Reading a Minibinder Interface on a DUF503 Protein

The starting design is a 65-residue minibinder that lays two helices across the β-strands of its target, a DUF503 domain-containing protein from the Terrabacteria group. Every structure and binding outcome here is a prediction, with no measurement behind it.

Target sequence: MVIGVCTLELSLPAATSLKDKRQVIKSLMARLRNEFNISVAEVGAQDQKQWAVVGVACVSSDRDYAHGLLSHVVNWVQHNRLDCDLADYQVQIM

Starting design: MSIKSEWDEYIANILLAAFENFAGQKDGKENIEIKERLLEIFKEHVEDYEWAKEKVKEILEKFKK

Predicted complex (target, then binder):
Amino acid sequence: MVIGVCTLELSLPAATSLKDKRQVIKSLMARLRNEFNISVAEVGAQDQKQWAVVGVACVSSDRDYAHGLLSHVVNWVQHNRLDCDLADYQVQIM
Amino acid sequence: MSIKSEWDEYIANILLAAFENFAGQKDGKENIEIKERLLEIFKEHVEDYEWAKEKVKEILEKFKK
């Protein structure tokens, strides 16, 4: 069994309050859960209005499957620009 | 493999958050397999393994009812 890990660093230049950021990030995370068989949570920058770090994880018996799934997650975020921008990301299979 | 810096901290937090999510939703077999892999990863890759073990224990106690 392997665990795939992905860090999404998100910029929210239009957010004017922590409430605005939370709504955007909650919506993004809900959409990711609906699109992919993953665990997703906010893991950093919780007190910042215009920055968020979202962590994504999957479990699999196959490293290639895990990597492919996380690659699709990153691609989906890059091409589904809503109220945030993907500033950086990292993927690791463990 | 040695993991260090901010990346190590993010990885540990992502893994803990994932385990918390699985522990709240998954059956006992899948929870055990995920817990065992998580602890193996922390032992081999995360500098503060004892901190990680205490976090896993805290998560399991949260769902003890």

On the binder's first helix, Trp7 rests against target Thr7, Gln90 and Gln92, hydrogen bonding to the last. Further along, Ile14 covers target Val5, Val43 and Gly55, and Phe22 meets target Ser39 and Val59. On the second helix, Arg37 lies against target Ile3 and hydrogen bonds to the backbone of target Met94, a residue that binder Ile41 and His45 also touch. Each mutant is compared with the parent sequence, meaning the best design so far.

1. Problem: What does Arg37→Leu do on the binder's second helix? Solution: Computed binding goes down. Leucine contacts target Met1, Val2 and Ile3, but its side chain cannot make arginine's hydrogen bond to the target Met94 backbone. Binder Trp7 also loses its bond to target Gln92. New packing by binder Ile34 and Leu38 apparently fails to repay these polar losses, and the parent sequence stays.

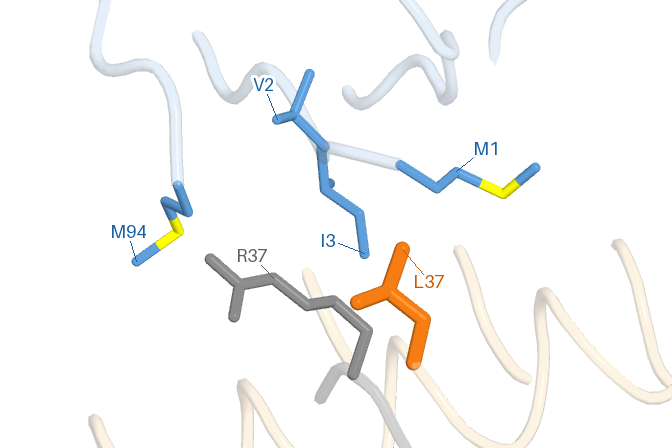
Arg37→Leu, with the old side chain in gray, the new one in orange, and target Met1, Val2, Ile3 and Met94 in blue. Here and below, any dashes link polar atoms that lie close in one sampled model; the text counts only contacts that most of the models share.

2. Problem: How does Trp7→Tyr fare on the first helix? Solution: Computed binding is about the same. The smaller ring still lies against target Thr7 and Gln90 and still hydrogen bonds to target Gln92, though it no longer packs against that residue. Either polar aromatic seems able to fill this role. The mutant is not kept.

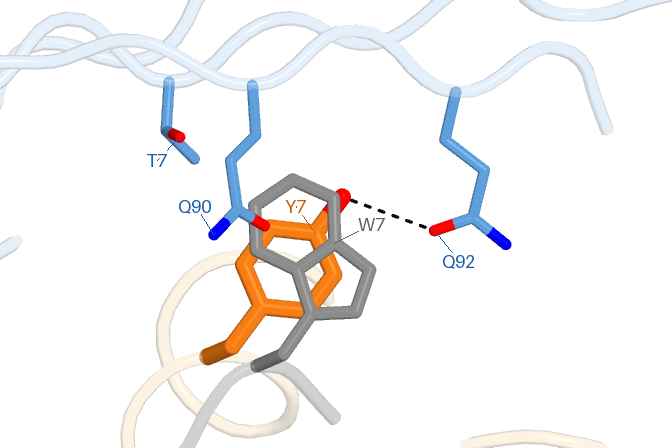
Trp7→Tyr beside target Thr7, Gln90 and Gln92.

3. Problem: What follows from Ile3→Leu, in the loop at the binder's N-terminus? Solution: Little change in affinity is expected. Neither side chain makes lasting contact with the target, which probably explains the indifference. Binder Arg37 picks up a contact with target Met1, but the parent sequence stands.

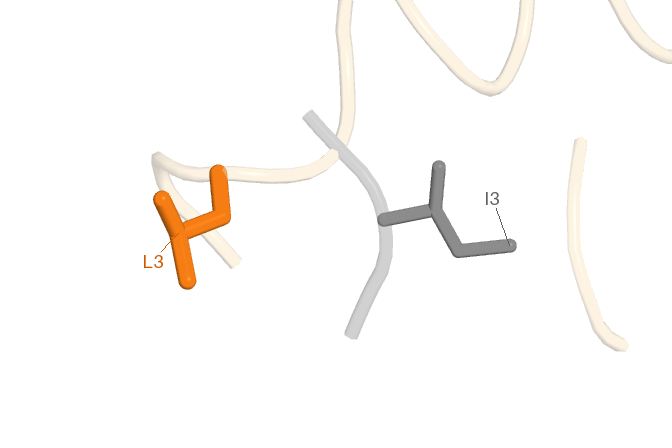
Ile3→Leu, with the old binder laid onto the new pose and no target residue near enough to draw.

4. Problem: What happens with Ile14→Thr, midway along the first helix? Solution: Computed binding holds roughly level. Threonine keeps target Val5 and Gly55 and trades target Val43 for Val56. Elsewhere the helix gains some packing, while binder Trp7 loses its hydrogen bond. Threonine is β-branched like isoleucine, and that compact shape may be what lets it sit here despite its hydroxyl. Ile14 stays.

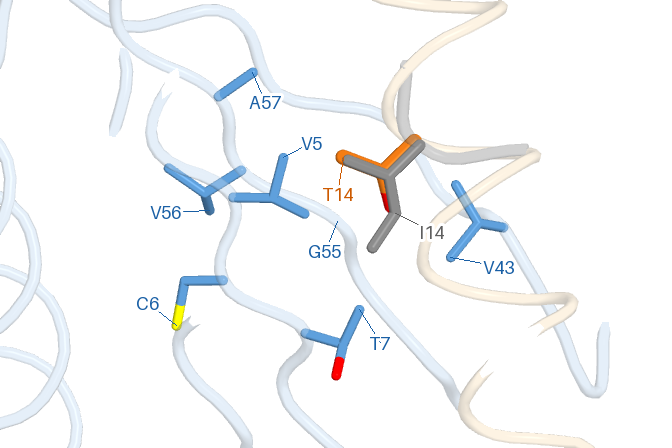
Ile14→Thr among target residues including Val5, Val43, Gly55 and Val56.

5. Problem: What do Trp7→Tyr, Phe22→Tyr and Ile41→Val do together? Solution: They give a predicted gain, and this mutant becomes the parent sequence. Binder Tyr7 keeps the hydrogen bond to target Gln92. Tyr22 retains target Val59 but leaves Ser39, and Val41 retains target Met94 but leaves Ile3. Meanwhile binder Leu15 reaches target Met94, and binder Ile34 reaches target Met1 and Val59, suggesting that the helices settle better on the nonpolar surface. Tyr7 alone is neutral, and no single mutation can be given the credit.

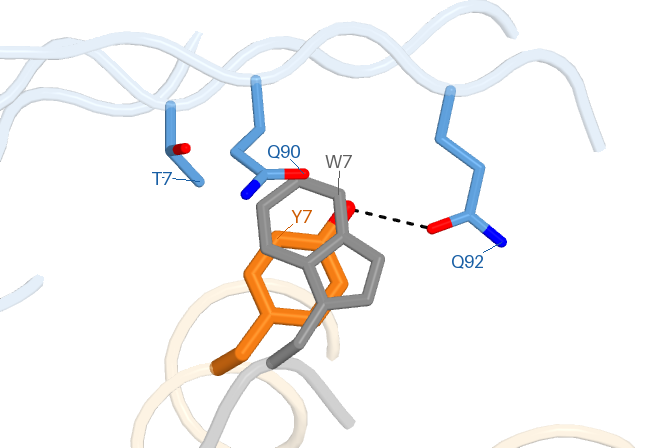
The Trp7→Tyr site of this mutant, with target Thr7, Gln90 and Gln92.

6. Problem: How does Asn21→Asp, late in the first helix, affect the design? Solution: It is expected to neither help nor hurt. Asparagine only grazes target Ser39, whereas aspartate hydrogen bonds to it. The cost of drawing a carboxylate away from water may cancel the value of that bond. Asn21 is retained.

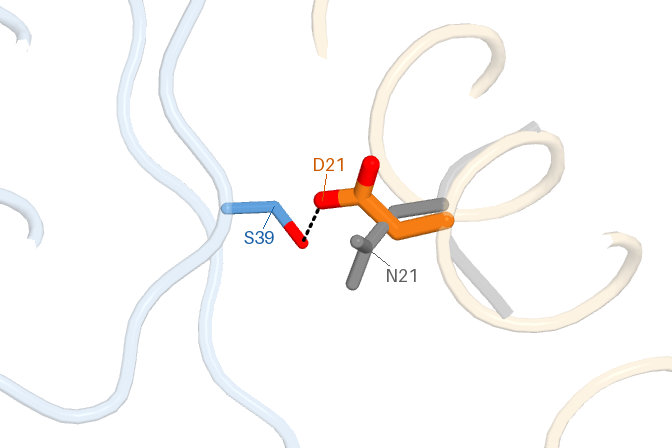
Asn21→Asp next to target Ser39.

7. Problem: What comes of combining Tyr22→Ser, Ile34→Gly and Lys64→Ser? Solution: This mutant is expected to be a weaker binder and is set aside. Ser22 loses the ring's contact with target Val59, and Gly34 scarcely reaches target Met1 and Val59. Binder position 64, in a loop, has no stable contact either way. Uncovering the nonpolar patch is a plausible cause, and glycine may also loosen the helix, but the effects cannot be separated.

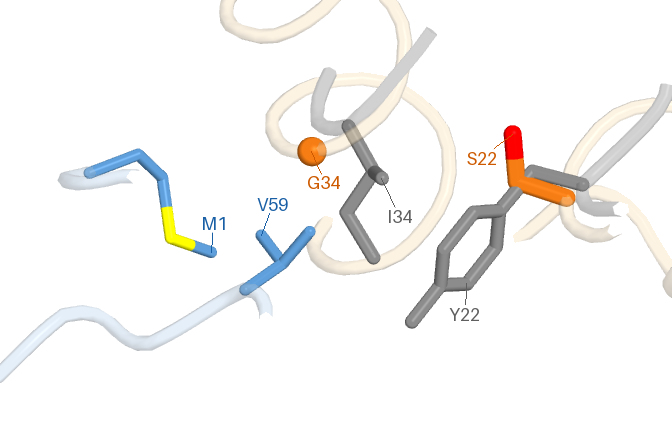
Ile34→Gly and Tyr22→Ser near target Met1 and Val59.

8. Problem: How does the first helix respond to Ile14→Trp, Asn21→Tyr and Tyr22→Leu? Solution: Computed binding goes down sharply, and the parent sequence stays. The mutant cannot be placed reliably, so its contacts are unknown. In the parent sequence, Ile14 fits against target Val5, Val43, Gly55 and Ala57. An indole may be too large for that space, though the other two mutations could contribute.

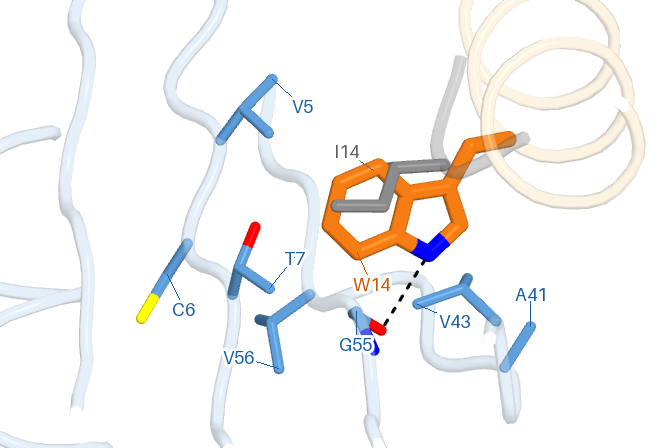
Ile14→Trp with target residues including Val5, Ala41, Val43 and Gly55.

9. Problem: What is the effect of Arg37→Tyr alone? Solution: It is expected to reduce affinity greatly. In the parent sequence, arginine hydrogen bonds to the backbones of target Met1 and Met94 while lying against target Met1 and Ile3. With tyrosine, no dependable pose emerges. A rigid ring with one hydroxyl presumably cannot link the two ends of the target chain as a flexible side chain with several donors does. Arg37 stays.

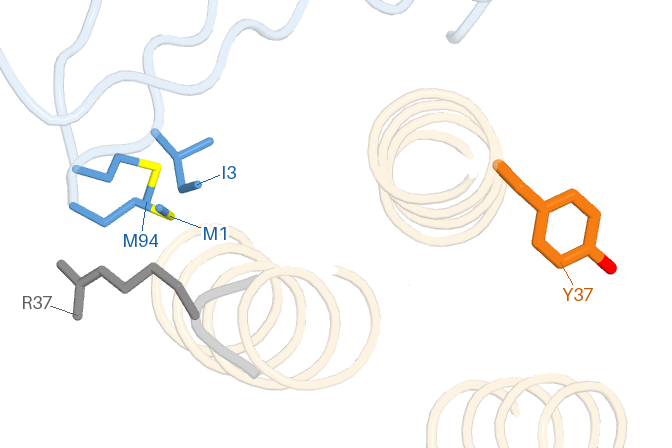
Arg37→Tyr, with the mutant laid onto the earlier design's pose, beside target Met1, Ile3 and Met94.

10. Problem: Where do Tyr7→Lys, Ala18→Ser and Arg37→Leu take the design? Solution: The result is a large predicted loss, with the binder's placement uncertain, and nothing is kept. The mutations remove the ring that meets target Thr7, Gln90 and Gln92, add a hydroxyl where alanine brushes target Ser39 and Ala57, and take away arginine's backbone bonds. Leu37 is unfavorable alone in mutant 1, so it probably accounts for part of the loss.

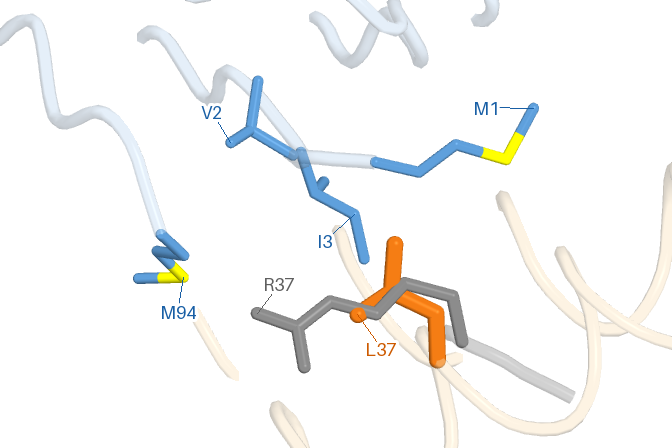
Arg37→Leu with target Met1, Val2, Ile3 and Met94.

11. Problem: What about Ile14→Leu with Asn21→His and Arg37→Trp? Solution: The combination is expected to hurt badly and is dropped. There is no trustworthy pose from which to read new contacts. By analogy with tyrosine, Trp37 may fail to bridge target Met1 and Met94. Leucine's different branching could also fit poorly over target Val5 and Gly55, but this mutant does not test that separately.

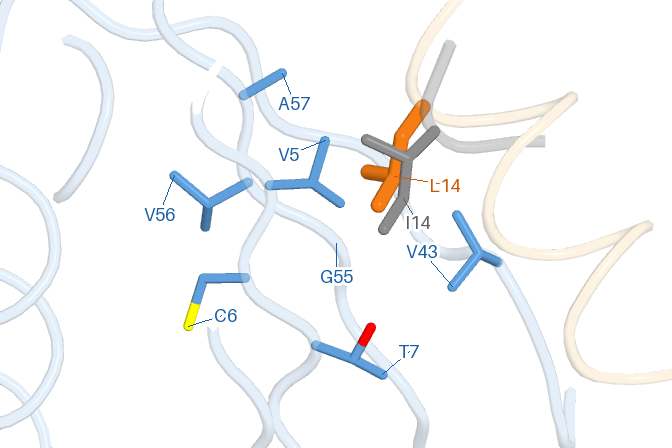
Ile14→Leu amid target residues including Val5, Val43, Gly55 and Ala57.

12. Problem: What does Ile14→Tyr do by itself? Solution: Computed binding goes down steeply, and Ile14 stays. Isoleucine's fit against target Val5, Val43, Gly55 and Ala57 gives way to an unresolved binding mode. Here the loss belongs to one mutation. Since the smaller, polar threonine is tolerated in mutant 4, bulk is a likelier cause than the hydroxyl: a ring may prop the helix off the strands.

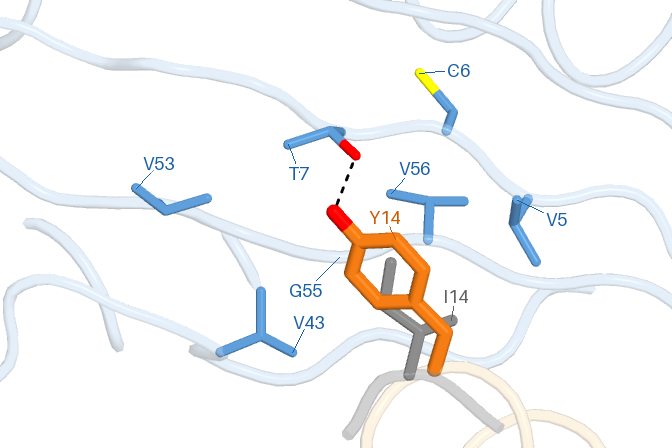
Ile14→Tyr with target residues including Val5, Val43, Val53 and Gly55.

13. Problem: How does Phe42→Met, on the second helix, play out? Solution: It is expected to enhance affinity, and it joins the parent sequence. Neither residue touches the target consistently, so the contacts do not explain the result. An effect on the binder's own packing is possible but remains a guess.

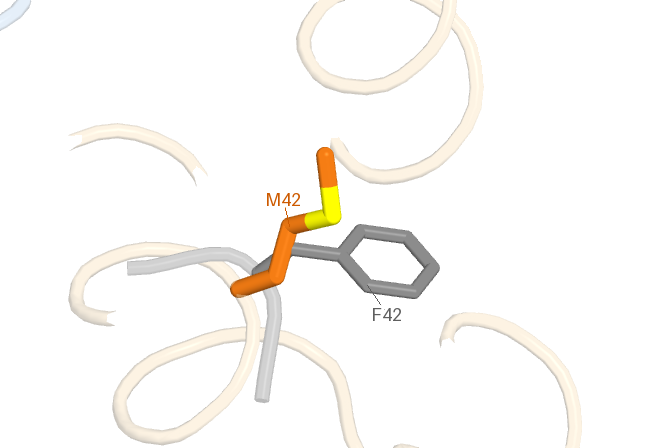
Phe42→Met, with no target residue close enough to draw.

14. Problem: What results from Ile14→Tyr, Leu38→Trp and His45→Ala? Solution: The mutant is expected to be a far weaker binder and is not carried forward. It has no reliable position on the target. In the parent sequence, Leu38 covers target Ile3 and His45 leans on target Met94, and both contacts may be disturbed. Tyr14 could explain the loss unaided, however, so little can be concluded about the other two.

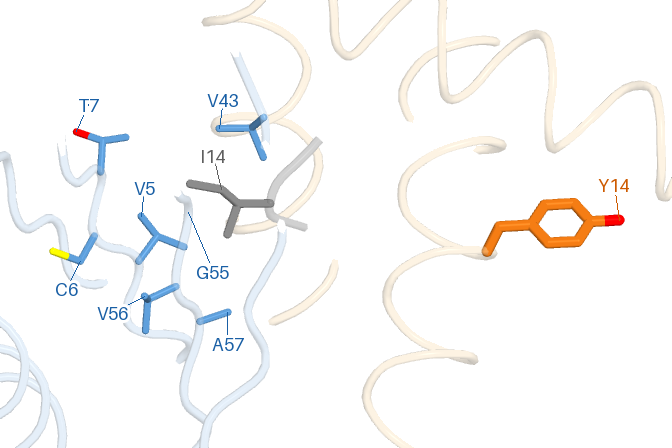
Ile14→Tyr, with the mutant laid onto the earlier design's pose, near target Val5, Val43, Gly55 and Ala57.

15. Problem: What does Lys35→Met bring to the second helix? Solution: Computed binding goes up, and Met35 enters the parent sequence. Neither side chain has a persistent target contact, and the one difference at the interface is a lost hydrogen bond between binder Asn21 and target Ser39. The contacts therefore leave this gain unexplained.

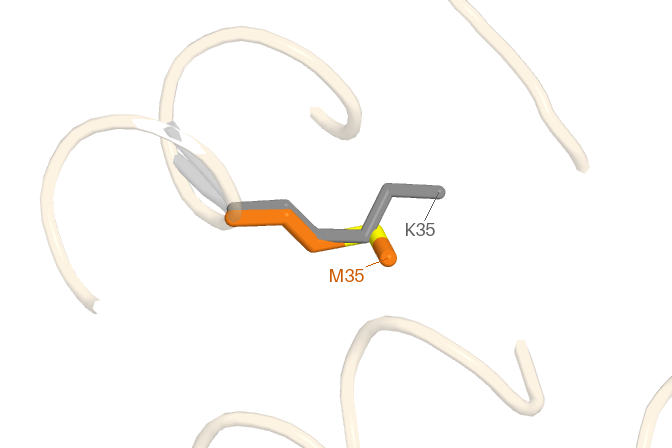
Lys35→Met, with no target residue within drawing distance.

16. Problem: With Met35 and Met42 in the binder, how does Asn21→Asp fare? Solution: Predicted affinity is essentially unchanged, so Asn21 stays. As in mutant 6, a glancing contact with target Ser39 becomes a hydrogen bond. The same result on two backgrounds suggests that this bond has little net value.

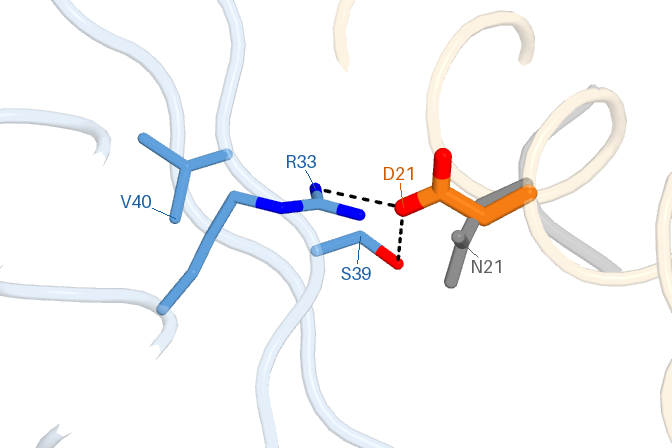
Asn21→Asp near target Arg33, Ser39 and Val40.

17. Problem: What is the joint effect of Asn13→Glu, Asn21→Leu and Arg37→Gln? Solution: Computed binding stays about level, and the parent sequence is retained. Glu13 touches target Val43 as asparagine does, and Leu21 settles against target Ser39. Gln37 keeps the packing against target Met1 and Ile3 and the backbone bond to Met1, but loses the bond to target Met94. Binder Val41 gains target Ile3, while binder Ile14 loses target Val43. A flexible neutral donor thus seems able to stand in for arginine, although the accompanying mutations may be compensating.

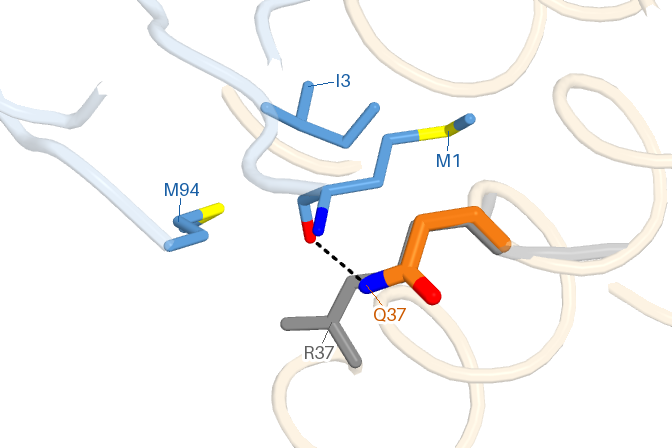
Arg37→Gln beside target Met1, Ile3 and Met94.

The best design overall is mutant 15, which carries Trp7→Tyr, Phe22→Tyr, Lys35→Met, Ile41→Val and Phe42→Met. It is expected to be a much stronger binder than the starting design, and its interface is modelled with confidence.

Final design: MSIKSEYDEYIANILLAAFENYAGQKDGKENIEIMERLLEVMKEHVEDYEWAKEKVKEILEKFKK

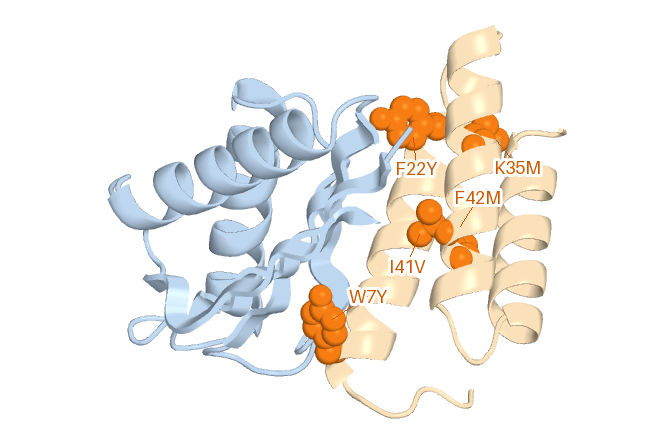
The whole final complex, with the target in pale blue, the binder in pale orange, and side chains that differ from the start as orange spheres.

What, then, does this target want? The predictions favor close nonpolar coverage of its strands, supported by hydrogen bonds. On the binder's first helix, that means a compact residue at position 14, isoleucine or threonine, over target Val5 and Gly55. Position 7 suits a polar aromatic, tyrosine or tryptophan, that can bond to target Gln92. Binder Tyr10 adds cover over target Thr7, Val43, Gly44 and Val53.

On the second helix, the predictions favor a long, flexible hydrogen-bond donor at position 37. Arginine reaches the backbones of both target Met1 and Met94, and glutamine may also serve. Around it, binder Tyr22 and Ile34 cover target Val59, binder Leu38 covers target Ile3, and binder Ile11, Leu15, Val41 and His45 surround target Met94. Methionines at binder positions 35 and 42 are favored too, for reasons the contacts do not reveal.

The predictions argue against a large ring at binder position 14, against leucine or an aromatic at 37, and probably against cutting back 22 and 34 together. They offer no clear reward for a hydrogen bond to target Ser39.